User: How does a nanobody grip a patch of helices and loops where greasy side chains, tryptophans among them, lie between charged and polar groups? The target is an AAA+ ATPase domain-containing protein from Lactobacillus.

Target sequence: MKDVKVAAALSIKTYPDTCSIHKTCHLMGIDGKDPICPKCEQEKIEQEKVANVEKFKEKNIRGVLRRSSLVDDKDTFKCNFDSYNTQNGTIEAQIKQKARSIAGEYYLHPEKEFNSVLYGTPGTGKTHLSMAILKAVNENADPAQKCLFMNVESLFGKIKASFENPNSWWTVENVKDLFESVDLLVLDDLGTESAMRRQGDEASNFVQETLKEILDKQRRVIITTNLNSDQLNRVYNPKVVSRILRGSSGHVIDFSDVKDKRVLGF

Starting nanobody: EVQLVESGGGLVQPGGSLRLSCAASDYTYSIIIMGWYRQAPGKGREFVAAISSVGIANYADSVKGRFTISRDNSKNTVYLQMNSLRAEDTAVYYCAADLNVSSGYSYWGQGTQVTVSS

Backbone model:
Amino acid sequence: MKDVKVAAALSIKTYPDTCSIHKTCHLMGIDGKDPICPKCEQEKIEQEKVANVEKFKEKNIRGVLRRSSLVDDKDTFKCNFDSYNTQNGTIEAQIKQKARSIAGEYYLHPEKEFNSVLYGTPGTGKTHLSMAILKAVNENADPAQKCLFMNVESLFGKIKASFENPNSWWTVENVKDLFESVDLLVLDDLGTESAMRRQGDEASNFVQETLKEILDKQRRVIITTNLNSDQLNRVYNPKVVSRILRGSSGHVIDFSDVKDKRVLGF
Amino acid sequence: EVQLVESGGGLVQPGGSLRLSCAASDYTYSIIIMGWYRQAPGKGREFVAAISSVGIANYADSVKGRFTISRDNSKNTVYLQMNSLRAEDTAVYYCAADLNVSSGYSYWGQGTQVTVSS
């Protein structure tokens, strides 16, 4: 913030000339400096204050999305609604519009706690639209919201690595604290078939307890999964499934009839 | 590639203080976690402290209350304020970083020596 206060040793002079914008406002100045309009200067100070608040929000709140998210592919950060290509009258267009509606509900109602589930065939745009929702909230929420994206396989890979090597930041408690500290969370690619069966019963039990604890602490979660409802109930115990589906009535998007977009180069 | 450069090591008497810094020099990726590990002669590498980009910190029990980790995201720099230093804190201190894209491993600096002796 620029300090416009003049030291007591300086003499301030009012000129007969007026401001070209504030035509009733006489210019003021000190020796050796160009005269200024007091109203223009006040407006400039107000604009600088607004700009500084916006820089703080961008750096410390909106920047969380790119700084603290964990993706398996950096191109995920490029995804938005405009880059999800659709033709009018298609299922993809309906899915995109539903995703926009969910995004609006998250950023217009920051106190509303509900999960969303994007499920269906791999390569159909679930991850793309989950990031698009997250970005729309990140850009449009007032007050600003902290948004976080977490690829589930990558996350649990970090947590498991911390058990067998030198301790690390990736403890269950730190991850829970991180997830509780944000306003909207994407859990991407939940229930990947290989991740749930890699270490047998130990890995599956640990993942389920961790998910249960996370979903108790963060109540605004967008979940993407290749699993349908029957498969979710087979992979996870009822307490975890209940938490995944909390508040999800009207917030579920089925991608089962969408063509694989990765193959088509969209 | 991320490159990590540590500084601030040196010789200090027991009960003294040092401040370590580690700056990251690559802008291609964001760094989720920055932290410190240490290795004394003849011993394995030991976790000291780490901090996320949102300020959530984790400390080894042996340093809680004496060491403070902090981070300046605009400079991609992590700091370790080490107070009430003891002889057992003598080690090479390594900076480590985890990126926002899963690469399967942490990035490491070359290390800075901290020696606590009379």

Expert: It has to cover the nonpolar surface while leaving nearby polar groups with partners or access to water. In the starting model, the nanobody's CDR1 lies against the target's Arg67, Leu70 and Trp170, CDR2 against Trp169 and Leu178, and CDR3 against Val71, Lys74 and Lys158. Numbering runs sequentially along each chain, not by an antibody scheme. All structures and outcomes here are predictions, with no measured affinity behind them.

User: The first step changes the nanobody's Ile56 to Tyr and Asn58 to His. What happens?

Expert: The pair is predicted to be strongly deleterious. In CDR2, Ile56 rests on the target's Trp169, Asp177 and Leu178, with a backbone hydrogen bond to Trp169, while Asn58 hydrogen bonds to the backbone of target Ser168. The variant cannot be placed reliably. The rings may crowd this surface, but neither can be blamed individually.

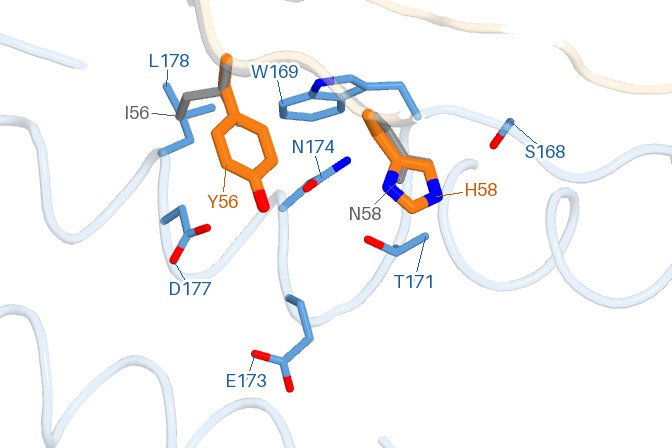
Ile56 to Tyr and Asn58 to His, overlaid on the earlier pose near target Ser168, Trp169 and Leu178, with old side chains gray, new ones orange and target residues blue. In every panel, a dashed line is a polar contact in that particular model; the description keeps to bonds found in a majority of the models.

User: What about Ile32 to Ser in CDR1?

Expert: This variant is expected to be a much weaker binder than the start. Ile32 fits against the target's Ser68, Leu70 and Trp170. No dependable pose emerges with serine, which is plausibly too small and polar to cover the leucine and tryptophan.

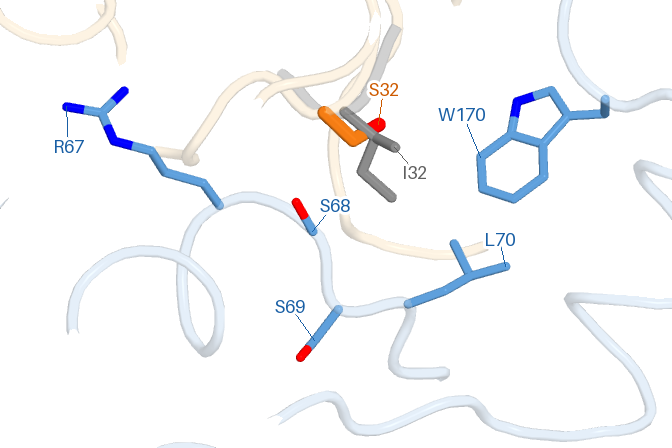
Ile32 to Ser beside target Ser68, Leu70 and Trp170.

User: And Asp98 to Thr in CDR3?

Expert: It is predicted to bind far more weakly. Asp98 forms a salt bridge with the target's Lys158 and a hydrogen bond with Trp170. The variant's placement is uncertain, but threonine is uncharged and cannot make that salt bridge, a likely source of the loss.

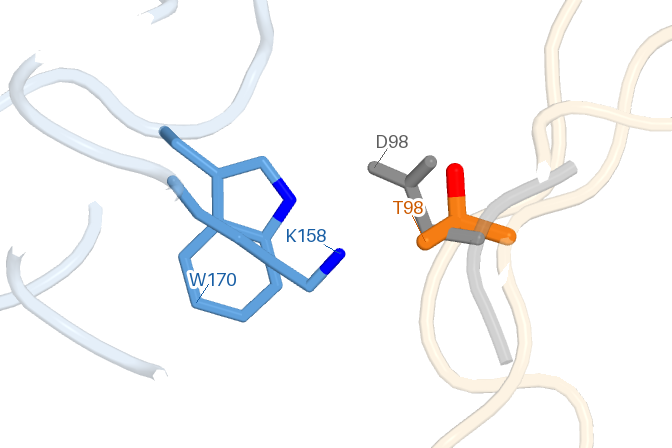
Asp98 to Thr beside target Lys158 and Trp170.

User: How does Ala50 to Met fare together with Ser53 to Gln?

Expert: The combination is predicted to be highly deleterious. Both lie in CDR2, where Ala50 touches the target's Trp169 and Ser53 leans on Arg67 and hydrogen bonds to Ser68. Longer side chains may not fit, though without a trustworthy pose or separate variants, that remains a guess.

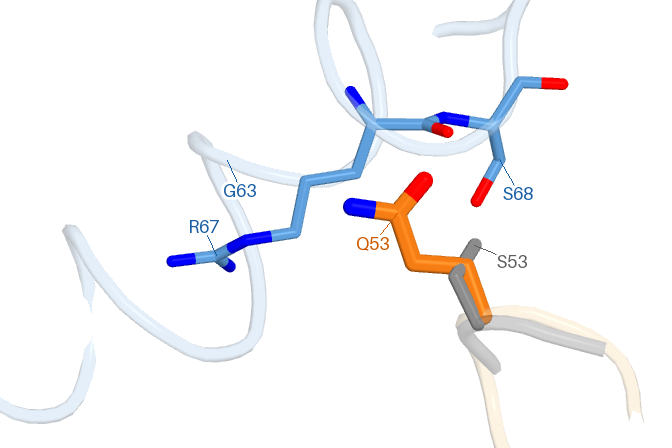
Ser53 to Gln, overlaid on the earlier pose near target Gly63, Arg67 and Ser68.

User: What does Ile51 to Leu do?

Expert: The result is expected to be a weaker binder. Either residue at this CDR2 position only grazes the target's Trp169, so the contacts do not explain the drop. The different branching might affect how the loop is supported.

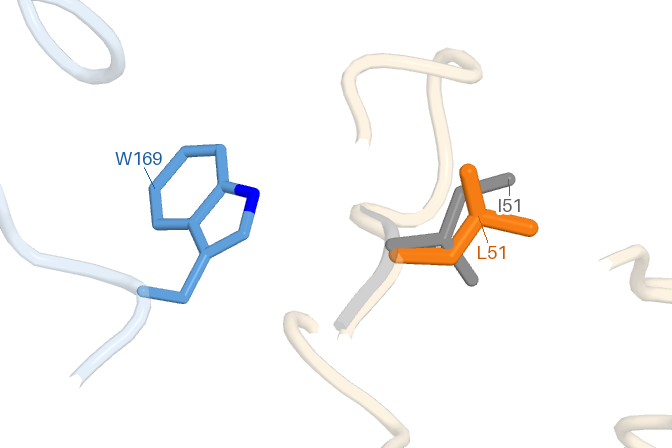
Ile51 to Leu near target Trp169.

User: What about Ile56 to Thr on its own?

Expert: Much weaker binding is predicted, and the model finds no convincing pose. Threonine keeps isoleucine's branch but is shorter and carries a hydroxyl, so it probably offers too little nonpolar surface to the target's Trp169 and Leu178.

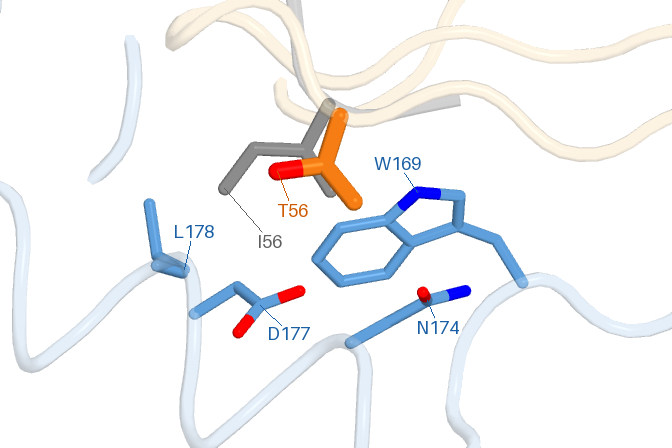
Ile56 to Thr near target Trp169, Asp177 and Leu178.

User: Suppose Ile32 goes to Leu and Asp98 to Tyr.

Expert: Together they are predicted to be strongly deleterious, so the start remains the best design so far. Tyrosine removes the charge that pairs with the target's Lys158, and leucine changes the shape offered to Leu70 and Trp170. The pose is unreliable, and this pair cannot show whether leucine alone would be tolerated.

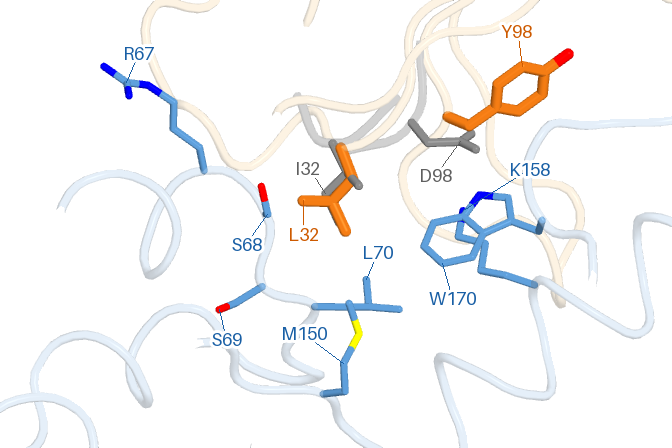
Ile32 to Leu and Asp98 to Tyr, overlaid on the earlier pose near target Leu70, Lys158 and Trp170.

User: What happens with Ser52 to His in CDR2?

Expert: This variant is predicted to bind far more tightly and becomes the best design so far. Serine touches only the target's Trp169, whereas histidine also reaches Ser68 and Leu178. Its flat, partly polar ring seems to fill the space among these aromatic, polar and aliphatic neighbours. That apparently outweighs a lost contact between the nanobody's Asn100 and target Phe77. His52 is carried forward.

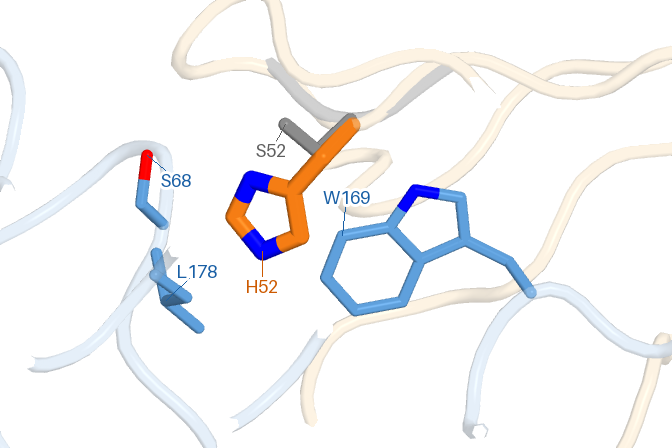
Ser52 to His among target Ser68, Trp169 and Leu178.

User: On that design, what does Ser102 to Ala do?

Expert: It is predicted to be neutral and is not kept. In the His52 design, this CDR3 serine has a backbone hydrogen bond to the target's Lys158. Alanine instead pairs backbone to backbone with target Val71 and touches Ser154. The exchange looks about even, suggesting that the hydroxyl is dispensable.

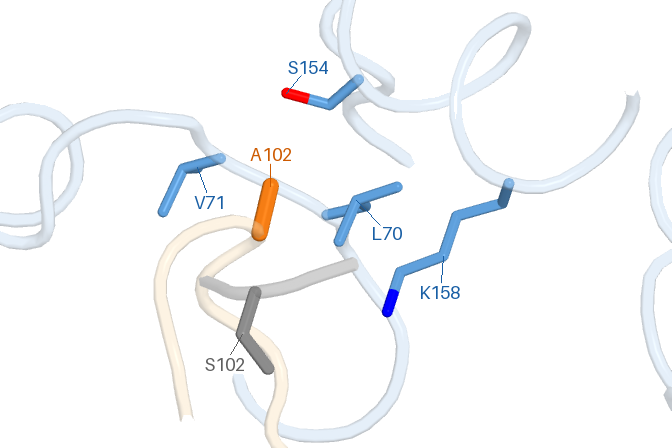
Ser102 to Ala near target Val71, Ser154 and Lys158.

User: And Leu99 to Asp with Val101 to Trp, also in CDR3?

Expert: Predicted binding is about unchanged, so neither is retained. Leu99 only brushes the target's Leu70 and Lys158, and aspartate only brushes Lys158. Tryptophan lies on target Lys74, as valine does. The nanobody's Asn100 gains contact with target Leu70 but loses its backbone bond to Val71, and His52 slips off target Ser68. These positions may be permissive, or the effects may cancel.

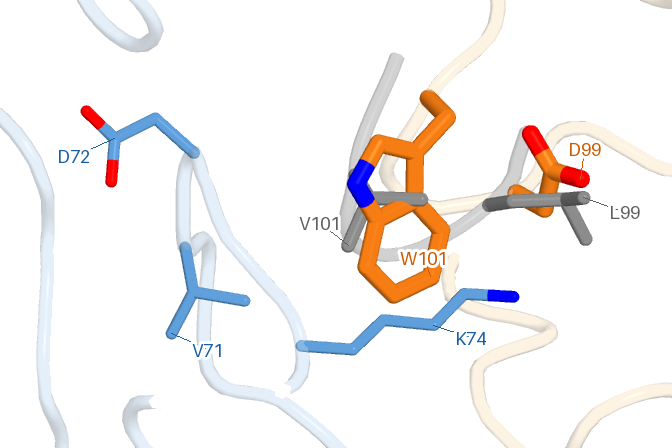
Val101 to Trp and Leu99 to Asp, with target Val71, Asp72 and Lys74.

User: What does Ile56 to Thr do now that His52 is present?

Expert: It is expected to give a far weaker binder than the best design so far. Threonine keeps the backbone hydrogen bond to the target's Trp169 but loses the packing against Trp169, Asp177 and Leu178. The nanobody's Ala50 also parts from Trp169. Since the hydrogen bond survives, the loss points to side-chain packing.

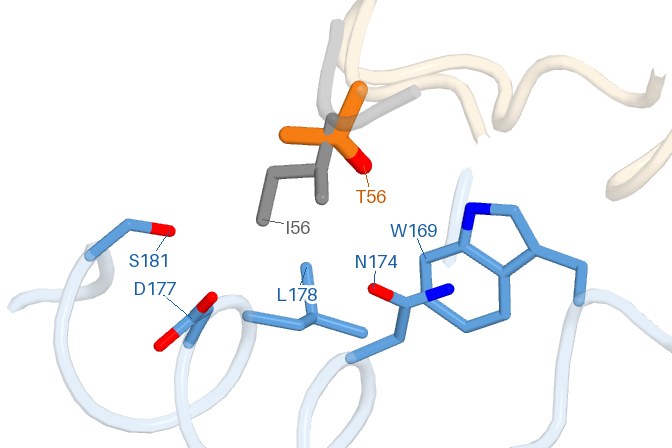
Ile56 to Thr beside target Trp169, Asp177, Leu178 and Ser181.

User: What about His52 to Asn?

Expert: That substitution is predicted to be strongly deleterious. Asparagine touches the target's Trp169 but not Ser68 or Leu178, much like the original serine. The nanobody's Val54 also loses target Leu178, although Ile56 picks up target Asn174. An amide can mimic some of histidine's hydrogen bonding, so the ring's size and shape are probably what count.

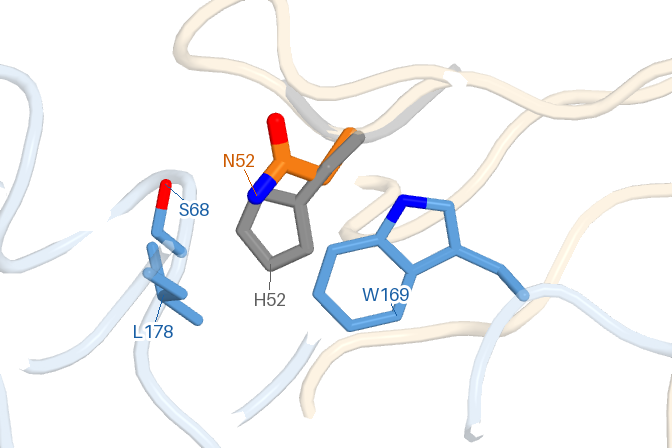
His52 to Asn among target Ser68, Trp169 and Leu178.

User: How does Ser53 to Trp turn out?

Expert: The variant is predicted to bind much more weakly. Tryptophan spreads over the target's Asn60, Gly63, Val64 and Arg67, but the hydrogen bond to Ser68 disappears. In the framework, Asn73 leaves target Arg67 and Ser74 meets target Phe56, while CDR2's Asn58 gains a bond to the backbone of target Asn167. The bulky ring seems to shift the nanobody, and the added contacts do not compensate.

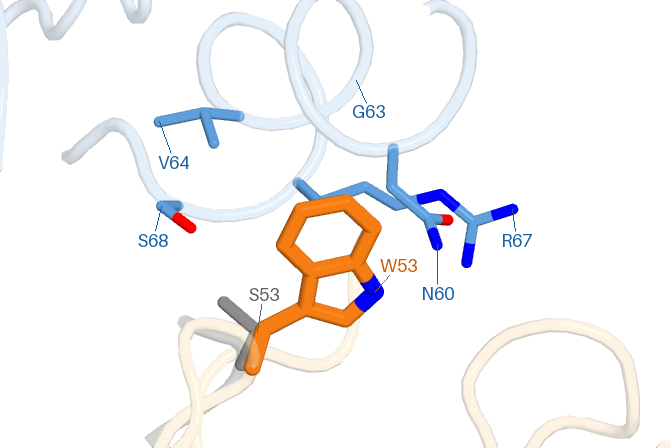
Ser53 to Trp near target Asn60, Val64, Arg67 and Ser68.

User: And Ile56 to Met?

Expert: A weaker binder is expected, though the loss is smaller than with threonine. Methionine keeps the backbone bond and the packing on the target's Trp169, Asp177 and Leu178, and the nanobody's Ser102 gains contact with target Asp72. These contacts do not account for the decline. Perhaps a flexible chain costs more to hold in place than branched isoleucine.

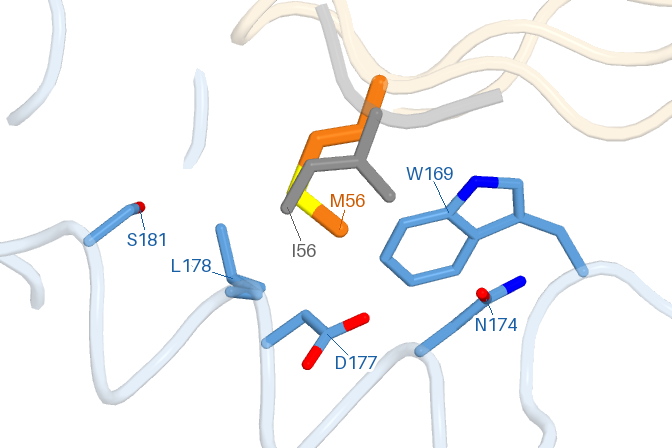
Ile56 to Met beside target Trp169, Asp177 and Leu178.

User: What comes of His52 to Gln with Gly104 to Tyr?

Expert: The pair is predicted to be highly deleterious, and no credible pose is found. Glutamine removes the ring lying among the target's Ser68, Trp169 and Leu178. Tyrosine adds bulk in CDR3, where glycine hardly reaches target Lys158. The asparagine result makes position 52 a suspect, but either substitution could be responsible.

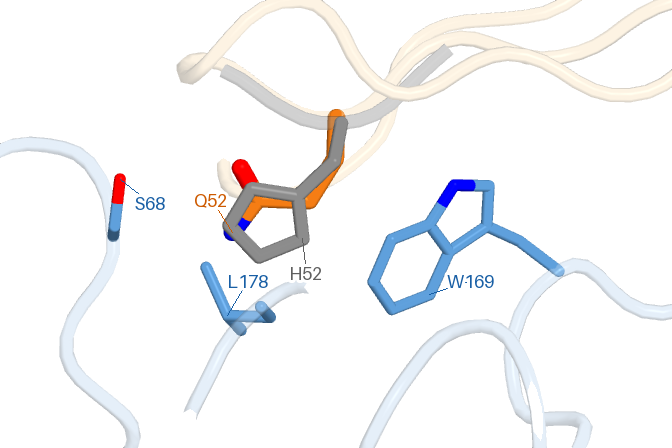
His52 to Gln near target Ser68, Trp169 and Leu178.

User: What about Ser53 to Pro?

Expert: It is predicted to bind more weakly. Proline still rests on the target's Arg67, and the nanobody's Tyr29 gains contact with target Arg66, but the hydrogen bond to Ser68 is gone. Tryptophan loses it too, which suggests that the bond matters. Proline may also constrain the loop.

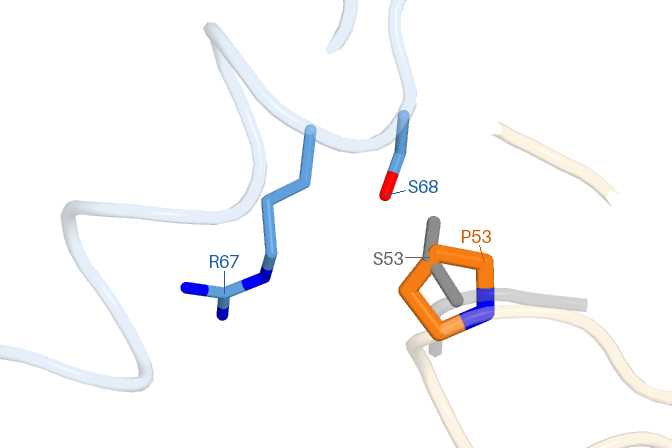
Ser53 to Pro beside target Arg67 and Ser68.

User: And Ser102 to Gly with Ser103 to Gly?

Expert: This step is predicted to be beneficial, giving a new best design so far. Position 102 trades its backbone bond to the target's Lys158 for backbone pairing with Val71, while position 103 only skims Lys158 before and after. Alanine makes the same Val71 bond without a gain, so that bond alone is no explanation. Glycines may let CDR3 settle with less strain, but neither can be credited separately.

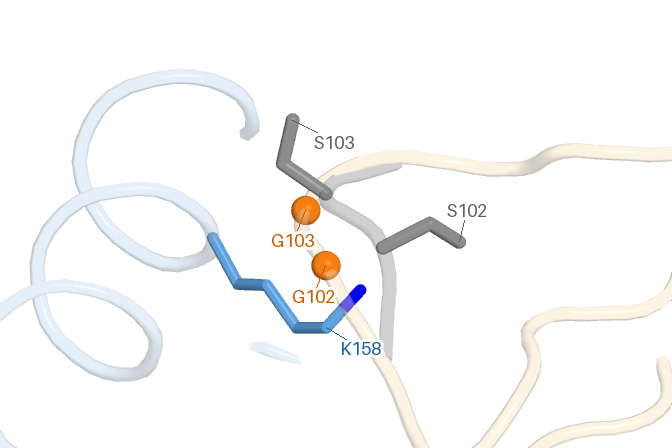
Ser102 to Gly and Ser103 to Gly near target Lys158.

User: Which design is best overall?

Expert: It is the one carrying Ser52 to His, Ser102 to Gly and Ser103 to Gly. It is predicted to bind far more tightly than the start, with a confidently modelled interface.

Final nanobody: EVQLVESGGGLVQPGGSLRLSCAASDYTYSIIIMGWYRQAPGKGREFVAAIHSVGIANYADSVKGRFTISRDNSKNTVYLQMNSLRAEDTAVYYCAADLNVGGGYSYWGQGTQVTVSS

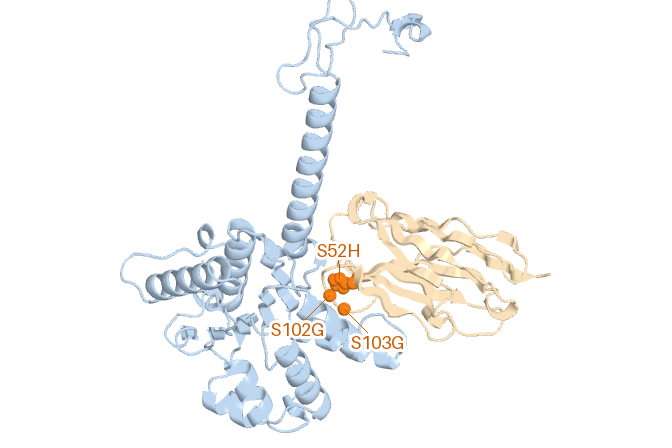
The whole final complex, with the target pale blue, the nanobody pale orange and side chains that differ from the start as orange spheres.

User: So what does this target want from a binder?

Expert: The predictions favor close packing around the target's Trp169 and Leu178, supplied by a histidine ring at nanobody position 52 and a branched, nonpolar isoleucine at 56. They favor nonpolar bulk at 32 against target Leu70 and Trp170, a negative charge at 98 for target Lys158, and a small hydrogen-bonding serine at 53 for target Ser68. Isoleucine is preferred over leucine at 51, and paired glycines suit 102 and 103, where the CDR3 backbone meets target Val71.

They disfavor small polar residues at 32, 52 and 56, methionine at 56, loss of the charge at 98, and tryptophan or proline at 53. Added bulk helps predicted binding where it appears to fill a gap, as at 52, but touching more of the target is not enough by itself.